# Fitting a minibinder strand between two target strands

An exposed β-strand edge poses a double problem: its backbone needs hydrogen-bond partners, while the greasy side chains nearby need cover. This target, an unannotated protein from Actinomycetes (possibly just one domain of it), offered two such edges, and an 86-residue minibinder placed its first strand between them.

Target sequence: MVFQQFNLFPHLSAIDNIALAVHSVTGKSKEEARERAALELKKVGLIKWAMNHPAQLSGGQQQRVAIARALSLDPKLMLFDEPTSALDPELVGEVLAVMRQLAETGMTMVVVTHEMGFAKEVGDQCIFMEDGYTVASGGADFFDTCTNERARQFIGSVL

Starting binder: GRKIRVIIPTDGELAAPLELSEGRFLLILRKGDRIVLVIVDEDGNIKYAAEIRSSSDLERVIEEYLSDEEDVKALRRALRAVRRRR

Here is the predicted structure of the unmutated complex.
């Protein structure tokens, strides 16, 4: 299990942020780690920015590099903690697109988010929490069949 | 199959994730002084999700869901850290 972390090392390029994780965690040689990093950058659409540093990347691009870094460790499960909450609305879509692609490949994901459209589209089990309690939960049809009044109000106000 | 679990913490936040033995993990969600524990099994299924309101609530969760001493130590350490982080 690998927890997705969004903090990139500012003095390393996108590819080297990933390669460092591969080298440090898996013990692969530096050359092998950079090859793996390039493959993961291609999957998130960022191979052209491989040599760019985080300051040269948009917030959405930085998040996609962080996702690629986590994927490079071959995780059995990915944890996403509010992956788009700090992004300008224009950049949210590109990060969510990468997450949808992961879901389509069968990656097991636990996502803590307020992005209801994403949750409705890909969620197999949704837990809606308020005031420290589980207010509503359900399967893939949760958003269409949810009977919990508070969940419906929140869903209606956001979707 | 689909194995996507979505947690929508409308008024709280994820304070700490913990990796547990046997591929499980535990999430500590927090709003102010309130703590919610979520336990996820090795297949991504949510096995427990509820607020911990007392020490006896915590001990019941430990007894039922955490059999490994190292998992218990990690949870207690994480809860102390979460409570200090205000």
């Amino acid at each position: 299990m690998v927890f997705q972390q969004f903090n990139l090392f500012p003095h390393l390029s996108a590819i080297d942020n990933i390669a460092l994780a591969v080298h440090s965690v898996t013990g692969k040689s530096k050359e092998e780690a950079r090859e793996r990093a390039a493959l993961e950058l291609k999957k998130v659409g960022l191979i052209k920015w491989a040599m760019n540093h985080p300051a040269q990347l948009s917030g959405g691009q930085q998040q996609r590099v962080a996702i690629a870094r986590a994927l490079s460790l071959d995780p059995k499960l990915m944890l996403f903690d509010e992956p788009t909450s700090a992004l300008d609305p224009e950049l949210v879509g590109e990060v969510l697109a990468v997450m949808r692609q992961l879901a389509e490949t069968g990656m097991t994901m636990v996502v803590v988010t307020h992005e209801m459209g994403f949750a409705k589209e890909v969620g197999d089990q949704c837990i809606f929490m308020e005031d420290g309690y589980t207010v509503a939960s359900g399967g893939a049809d949760f958003f269409d069949t949810c009977t919990n009044e508070r969940a419906r109000q929140f869903i209606g106000s956001v979707l | 199959g689909r194995k996507i679990r979505v947690i929508i913490p409308t008024d709280g936040e994820l304070a700490a994730p913990l990796e547990l033995s046997e591929g499980r993990f535990l999430l500590i969600l927090r709003k102010g002084d309130r703590i919610v524990l979520v336990i996820v099994d090795e297949d991504g299924n949510i096995k427990y999700a509820a607020e911990i309101r007392s020490s006896s609530d915590l001990e019941r969760v430990i007894e039922e869901y955490l059999s490994d001493e190292e998992d218990v130590k990690a949870l207690r350490r994480a809860l102390r850290a979460v409570r200090r982080r205000r």

Every structure and binding effect here was a computed best guess, never a measurement. Each mutant was built from and compared with the incumbent, the best design so far, and mutations carried forward only where stated.

## K3H and F25Y

Binder Lys3 touched target Thr108, and binder Phe25 lay against Met1, Leu77 and Val110. The pair did essentially nothing to predicted binding. His3 kept lysine's contacts, while Tyr25 hydrogen-bonded to the target's Met1 backbone but left Val110, perhaps an even trade.

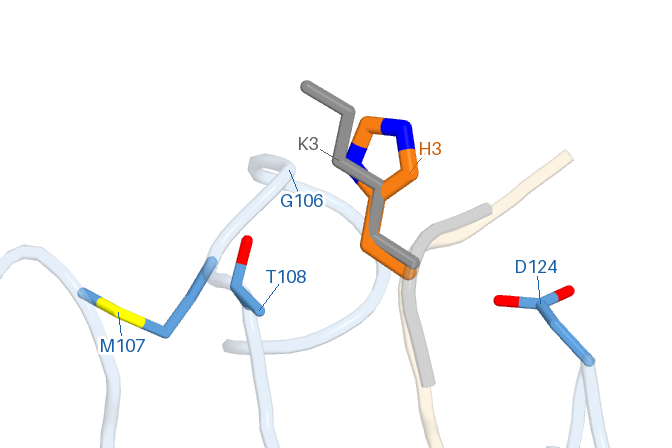
K3H near target Thr108 and Asp124, with the old side chain gray, the new one orange and target residues blue. The close-ups each come from a single predicted structure, whose polar contacts are dashed; only those that persist from model to model count as bonds in the text.

## K31Y

Binder Lys31 formed a salt bridge with target Asp131. Computed against the incumbent, K31Y came out positive for binding and was kept. Tyr31 hydrogen-bonded to the target's Met129 backbone and rested on Glu130, suggesting that a polar-tipped ring fitted this strand end better than a flexible charge.

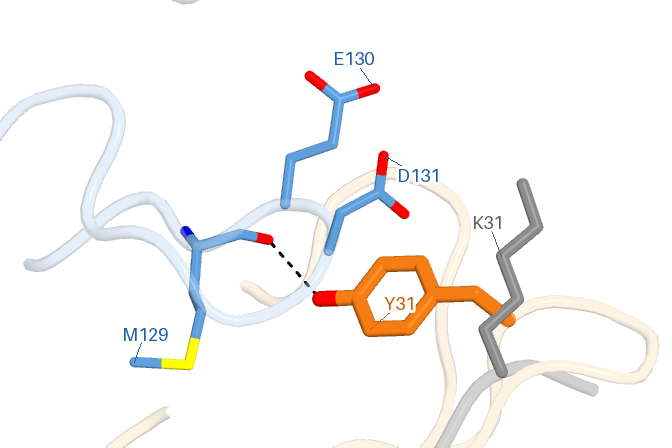
K31Y beside target Met129, Glu130 and Asp131.

## R5L

Binder Arg5 paired with the backbone of target Met109 and Val111 and hydrogen-bonded to Gln125. If made, R5L would probably compromise binding. Leu5 kept the pairing and touched target Val110, Gln125 and Ile127, but the binder shifted. In this background, the added packing may not have repaid the lost hydrogen bond.

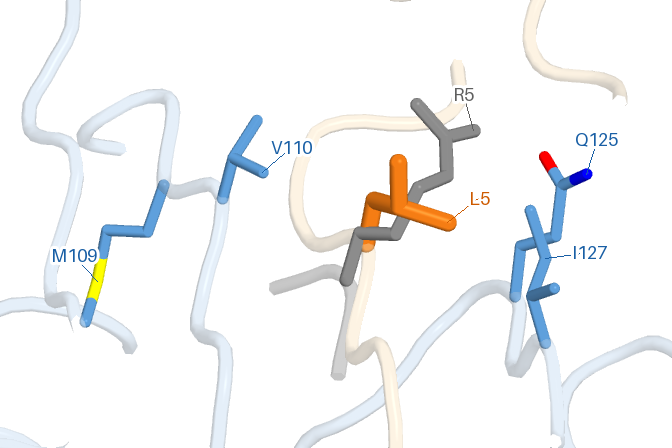
R5L among target Val110, Gln125 and Ile127.

## P9W and I46A

Binder Pro9 sat against target Val112 and His114, and binder Ile46 against Ile127. Mutating both loop residues rendered predicted binding far weaker. No reliable placement emerged. A bulky ring replacing rigid proline, or the loss of isoleucine's packing, could have been responsible.

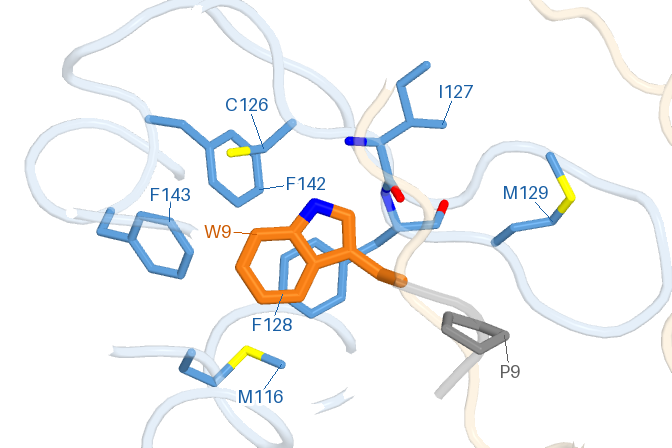
P9W laid onto the earlier pose, near target Met116, Phe128 and Phe143.

## Y31G, V38I and A49I

Binder Tyr31 engaged target Met129 and Glu130; binder Val38 leaned on Met129, which Ala49 only grazed. This mutant reduced predicted binding. Gly31 held no lasting contact, and both isoleucines merely brushed the target. Losing the ring or loosening a strand with glycine was a plausible cause, though neither was isolated.

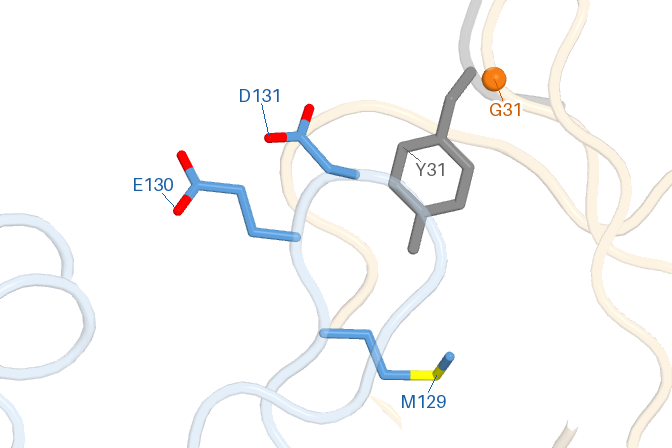
Y31G beside target Met129, Glu130 and Asp131.

## E42Y and A49Y

Binder Glu42 skimmed target Lys76, Leu77 and Thr108, while binder Ala49 skimmed Met129 and Gly132. The computed outcome was flat for binding. Tyr42 reached target Met1, Lys76 and Leu77, and Tyr49 met target Tyr133. Losses elsewhere, including binder Tyr31's hydrogen bond, may have cancelled these gains.

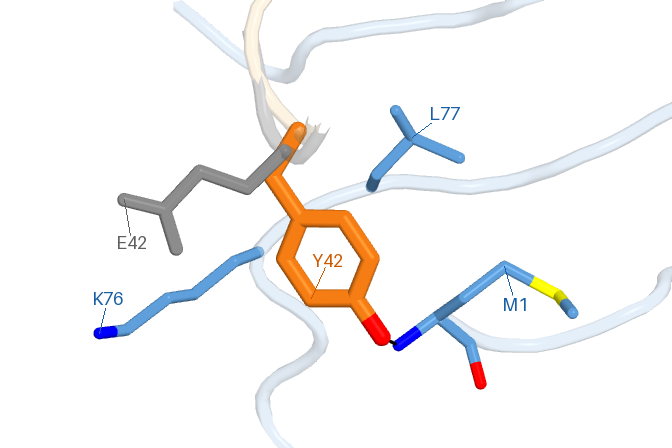
E42Y near target Met1, Lys76 and Leu77.

## G12D and R34Y

The backbone of binder Gly12 hydrogen-bonded to target His114, and binder Arg34 formed a salt bridge with Asp131. These mutations would probably compromise binding severely. The mutant could not be placed with confidence, but removing a positive charge and adding a negative one may have suited the target's acidic loop poorly.

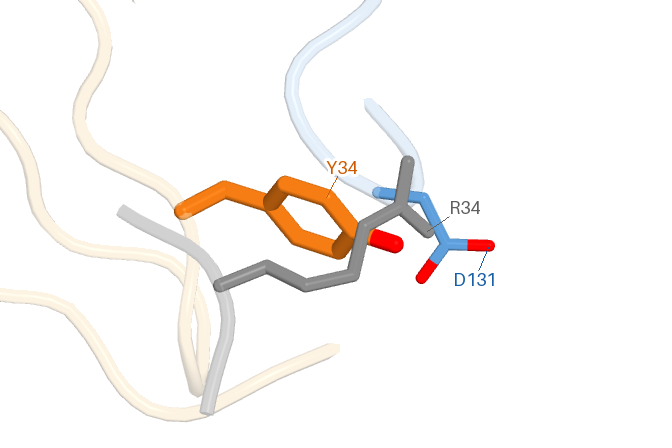
R34Y beside target Asp131.

## K3N and F25L

Binder Lys3 made backbone hydrogen bonds to target Met109 and Asp124, while binder Phe25 now touched Leu77 and Leu79. The pair rendered the modelled binder more potent, and both were kept. Asn3 added a hydrogen bond to the target's Ala103 backbone, and Leu25 settled against target Met1 and Leu79. Either the polar link or the repacking could have helped.

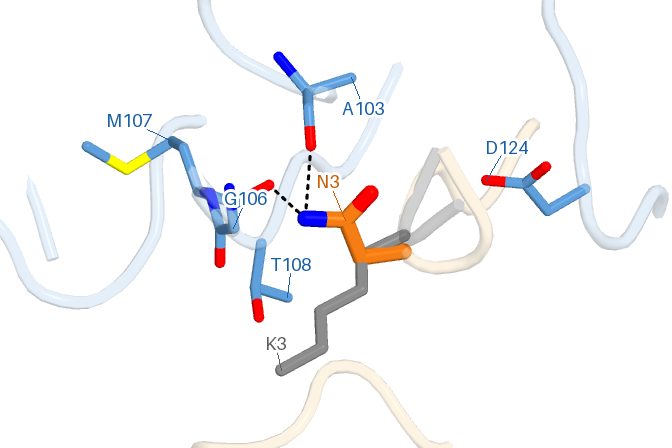
K3N near target Ala103, Thr108 and Asp124.

## I4Q and I46T

Binder Ile4 nestled among target Ala103, Met109 and Val122, and binder Ile46 touched Ile127. This mutant lowered predicted affinity. Gln4 hydrogen-bonded to the target's Met107 backbone but lost Val122, while Thr46 still met target Ile127. Polar groups probably suited these greasy surroundings less well.

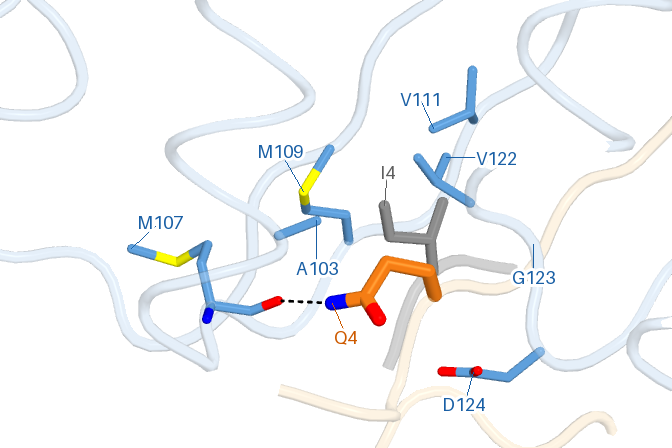
I4Q among target Ala103, Met107, Met109 and Val122.

## R5L, V6I and V36M

Binder Arg5 hydrogen-bonded to target Gln125, Val6 touched target Ala119 and Cys126, and Val36 touched target Gly132. The computed result was strongly negative for binding. Leu5 traded the hydrogen bond for packing, Ile6 added target Val111 and Gly123, and Met36 moved onto target Met129. Binder Thr10 and Gly12 lost their bonds to target His114, so the added bulk may have disturbed that loop.

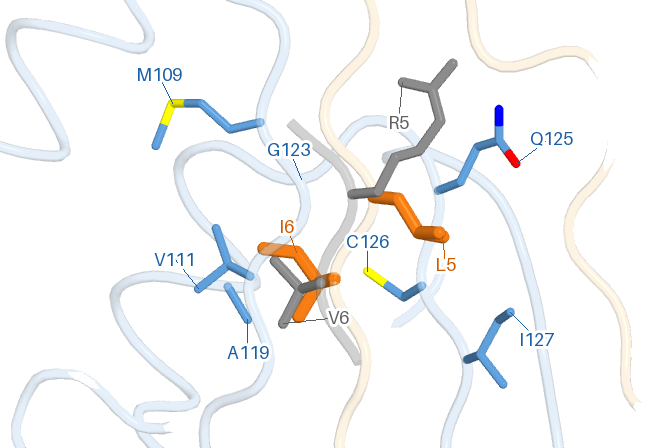
V6I and R5L near target Val111, Ala119 and Gln125.

## V6I and D43H

Binder Val6 faced target Ala119 and Cys126, while binder Asp43 hardly reached Thr108. If made, these mutations would probably leave binding untouched. Ile6 again added target Val111 and Gly123, and His43 stayed peripheral. Apparently there was room for an extra methyl group, but little reward.

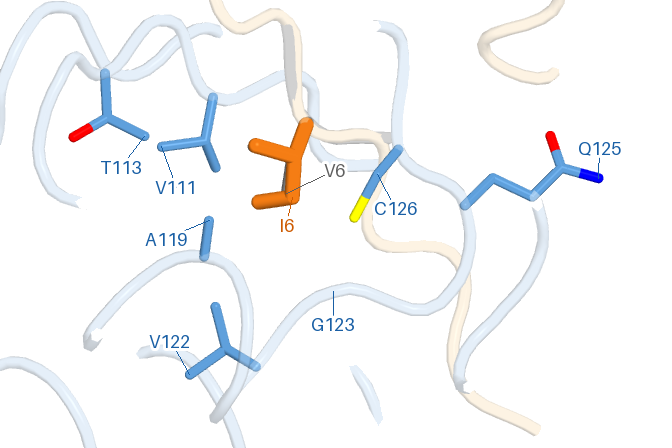
V6I among target Val111, Ala119, Gly123 and Cys126.

## R5Y, R34N and D41M

Binder Arg5 bonded to target Gln125, Arg34 gripped target Asp131, and Asp41 grazed target Leu77. The trio rendered the binder far less potent in prediction. Tyr5 and Met41 both reached target Val110, but Asn34 had no steady partner. Losing arginine's salt bridge and hydrogen bond was a likely, though unisolated, cost.

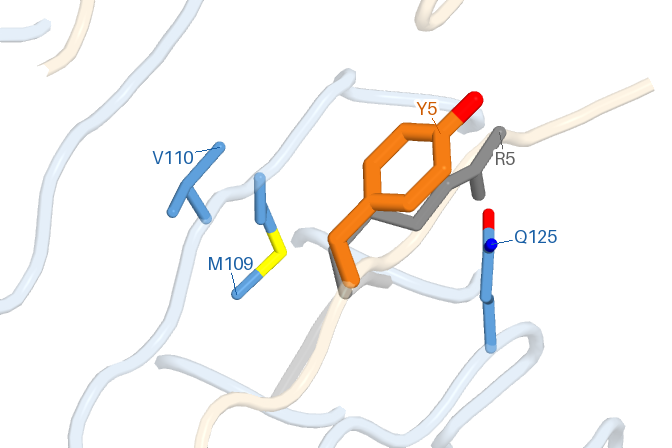
R5Y near target Met109, Val110 and Gln125.

## R5Y and Y31S

Binder Arg5 paired with target Met109 and Val111, while binder Tyr31 contacted Met129, Asp131 and Gly132. Predicted binding barely changed, yet the strand slipped by one residue. Tyr5 now paired with target Gln125 and Ile127 and lay against Phe118, Ala119 and Val122. Burying that ring may have offset Ser31's faint contact.

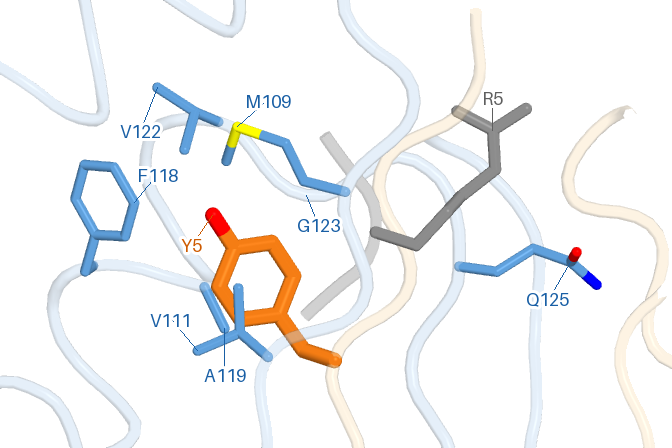
R5Y near target Phe118, Ala119 and Val122, with the old binder laid onto the new pose.

## R5L, V6I and E19I

Binder Arg5 bonded to target Gln125, Val6 touched target Ala119 and Cys126, and Glu19 hydrogen-bonded to the target's Met1 backbone. The computed outcome was positive for binding, and all three were kept. Leu5 covered target Val110 and Gln125, Ile6 added target Val111 and Gly123, and Ile19 rested on target Met1.

Broader hydrophobic packing may have helped, but context mattered: R5L had hurt alone, and R5L with V6I had fared much worse alongside V36M. E19I was never tested alone.

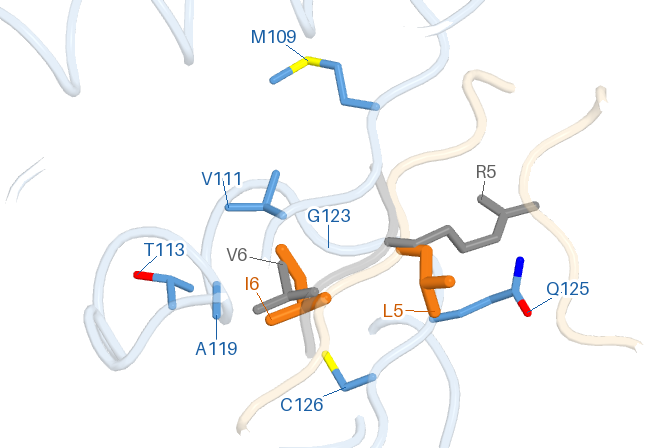
V6I and R5L among target Met109, Val111, Gly123 and Gln125.

## V38L

Binder Val38, on the fourth strand, only brushed target Met129. V38L would probably leave binding as it was. Leu38 made fuller contact with that methionine, apparently too small a gain to matter.

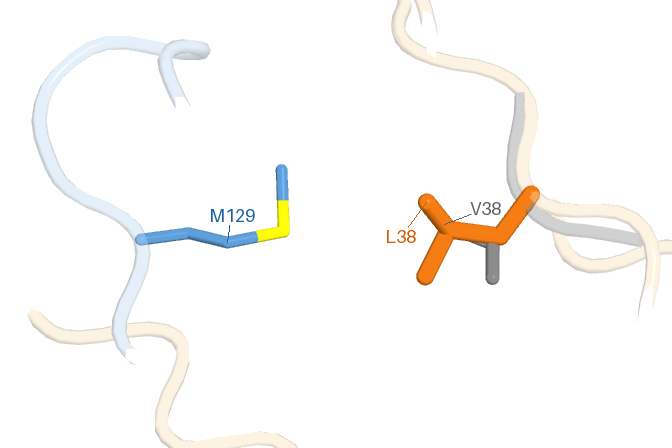
V38L beside target Met129.

## D43H

Binder Asp43 sat in a loop, scarcely touching target Thr108. D43H rendered the modelled binder neither more nor less potent. His43 remained just as marginal, which probably explained the indifference.

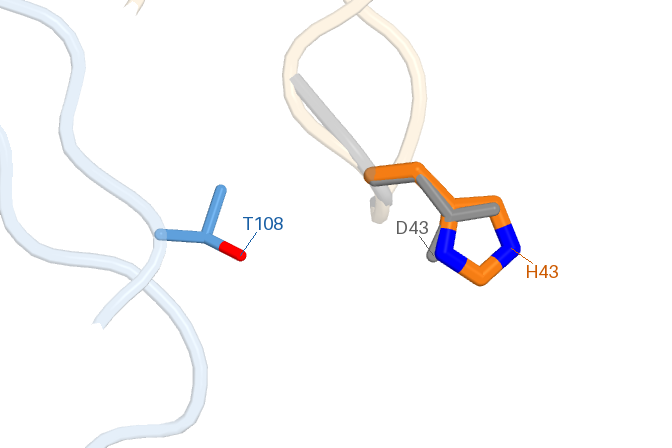
D43H beside target Thr108.

## L5V, I7M and D11M

Binder Leu5 covered target Val110 and Gln125, Ile7 spanned target Val112 and Ile127, and Asp11 hydrogen-bonded to target Asp131's backbone despite their like charges. This mutant sharply reduced predicted binding. Val5 kept its partners, but Met7 lost target Ile127, Met11 made no lasting contact, and binder Arg34's salt bridge disappeared. Poorer strand packing and a looser hold on the acidic loop may both have contributed.

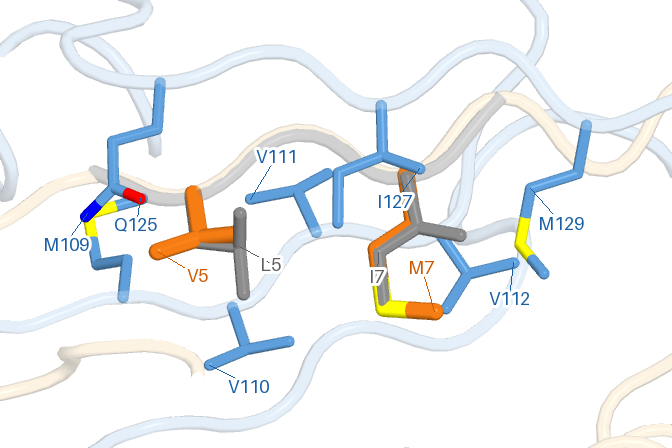
I7M and L5V near target Val110, Val112 and Ile127.

## I7G

Besides its side-chain packing, binder Ile7 paired with the backbone of target Val111 and Thr113. Computed against the incumbent, I7G was strongly negative for binding. The strand slipped, pairing Gly7 with target Ile127 and Met129 instead. Isoleucine's branched, strand-favoring side chain had probably helped hold the alignment.

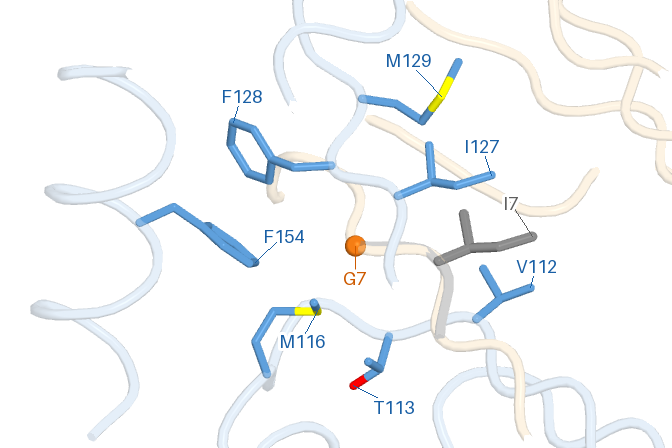
I7G near target Val112, Ile127 and Met129.

## The resulting design

The best design combined K3N, R5L, V6I, E19I, F25L and K31Y. Its predicted binding was far better than the starting binder's, with a confidently modelled interface.

Final binder: GRNILIIIPTDGELAAPLILSEGRLLLILRYGDRIVLVIVDEDGNIKYAAEIRSSSDLERVIEEYLSDEEDVKALRRALRAVRRRR

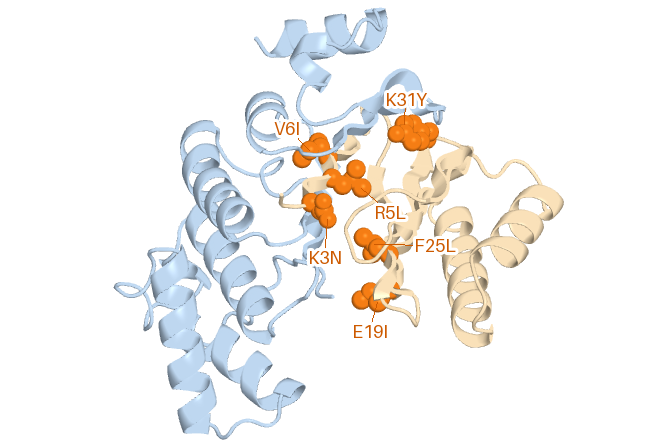
The final complex, with the target pale blue, the binder pale orange and side chains changed from the start as orange spheres.

## What this target wanted

The predictions favored a binder strand, residues 3 to 8, hydrogen-bonded along both edges, to target Met109–Thr113 and Asp124–Met129. Branched hydrophobic side chains suited it: Ile4, Ile6 and Ile8 faced the target's helices, while Ile7 covered target Val112 and Ile127. Leucine at binder position 5 succeeded only alongside Ile6 and Ile19.

Around that strand, the favored binder kept Pro9 and Thr10 by target His114, set nonpolar Ile19 and Leu25 against target Met1, and met the target's Asp131 loop with aromatic Tyr31, positive Arg34 and hydrogen-bonding Asp11.

The predictions argued against glycine at binder position 7. Less certainly, because the mutations came in groups, they disfavored a polar residue at 4, added bulk at 9 or 36, aspartate at 12, glycine at 31 and losing Arg34. Changes at binder positions 38, 42, 43 and 49 brought no predicted gain, even when they added contacts.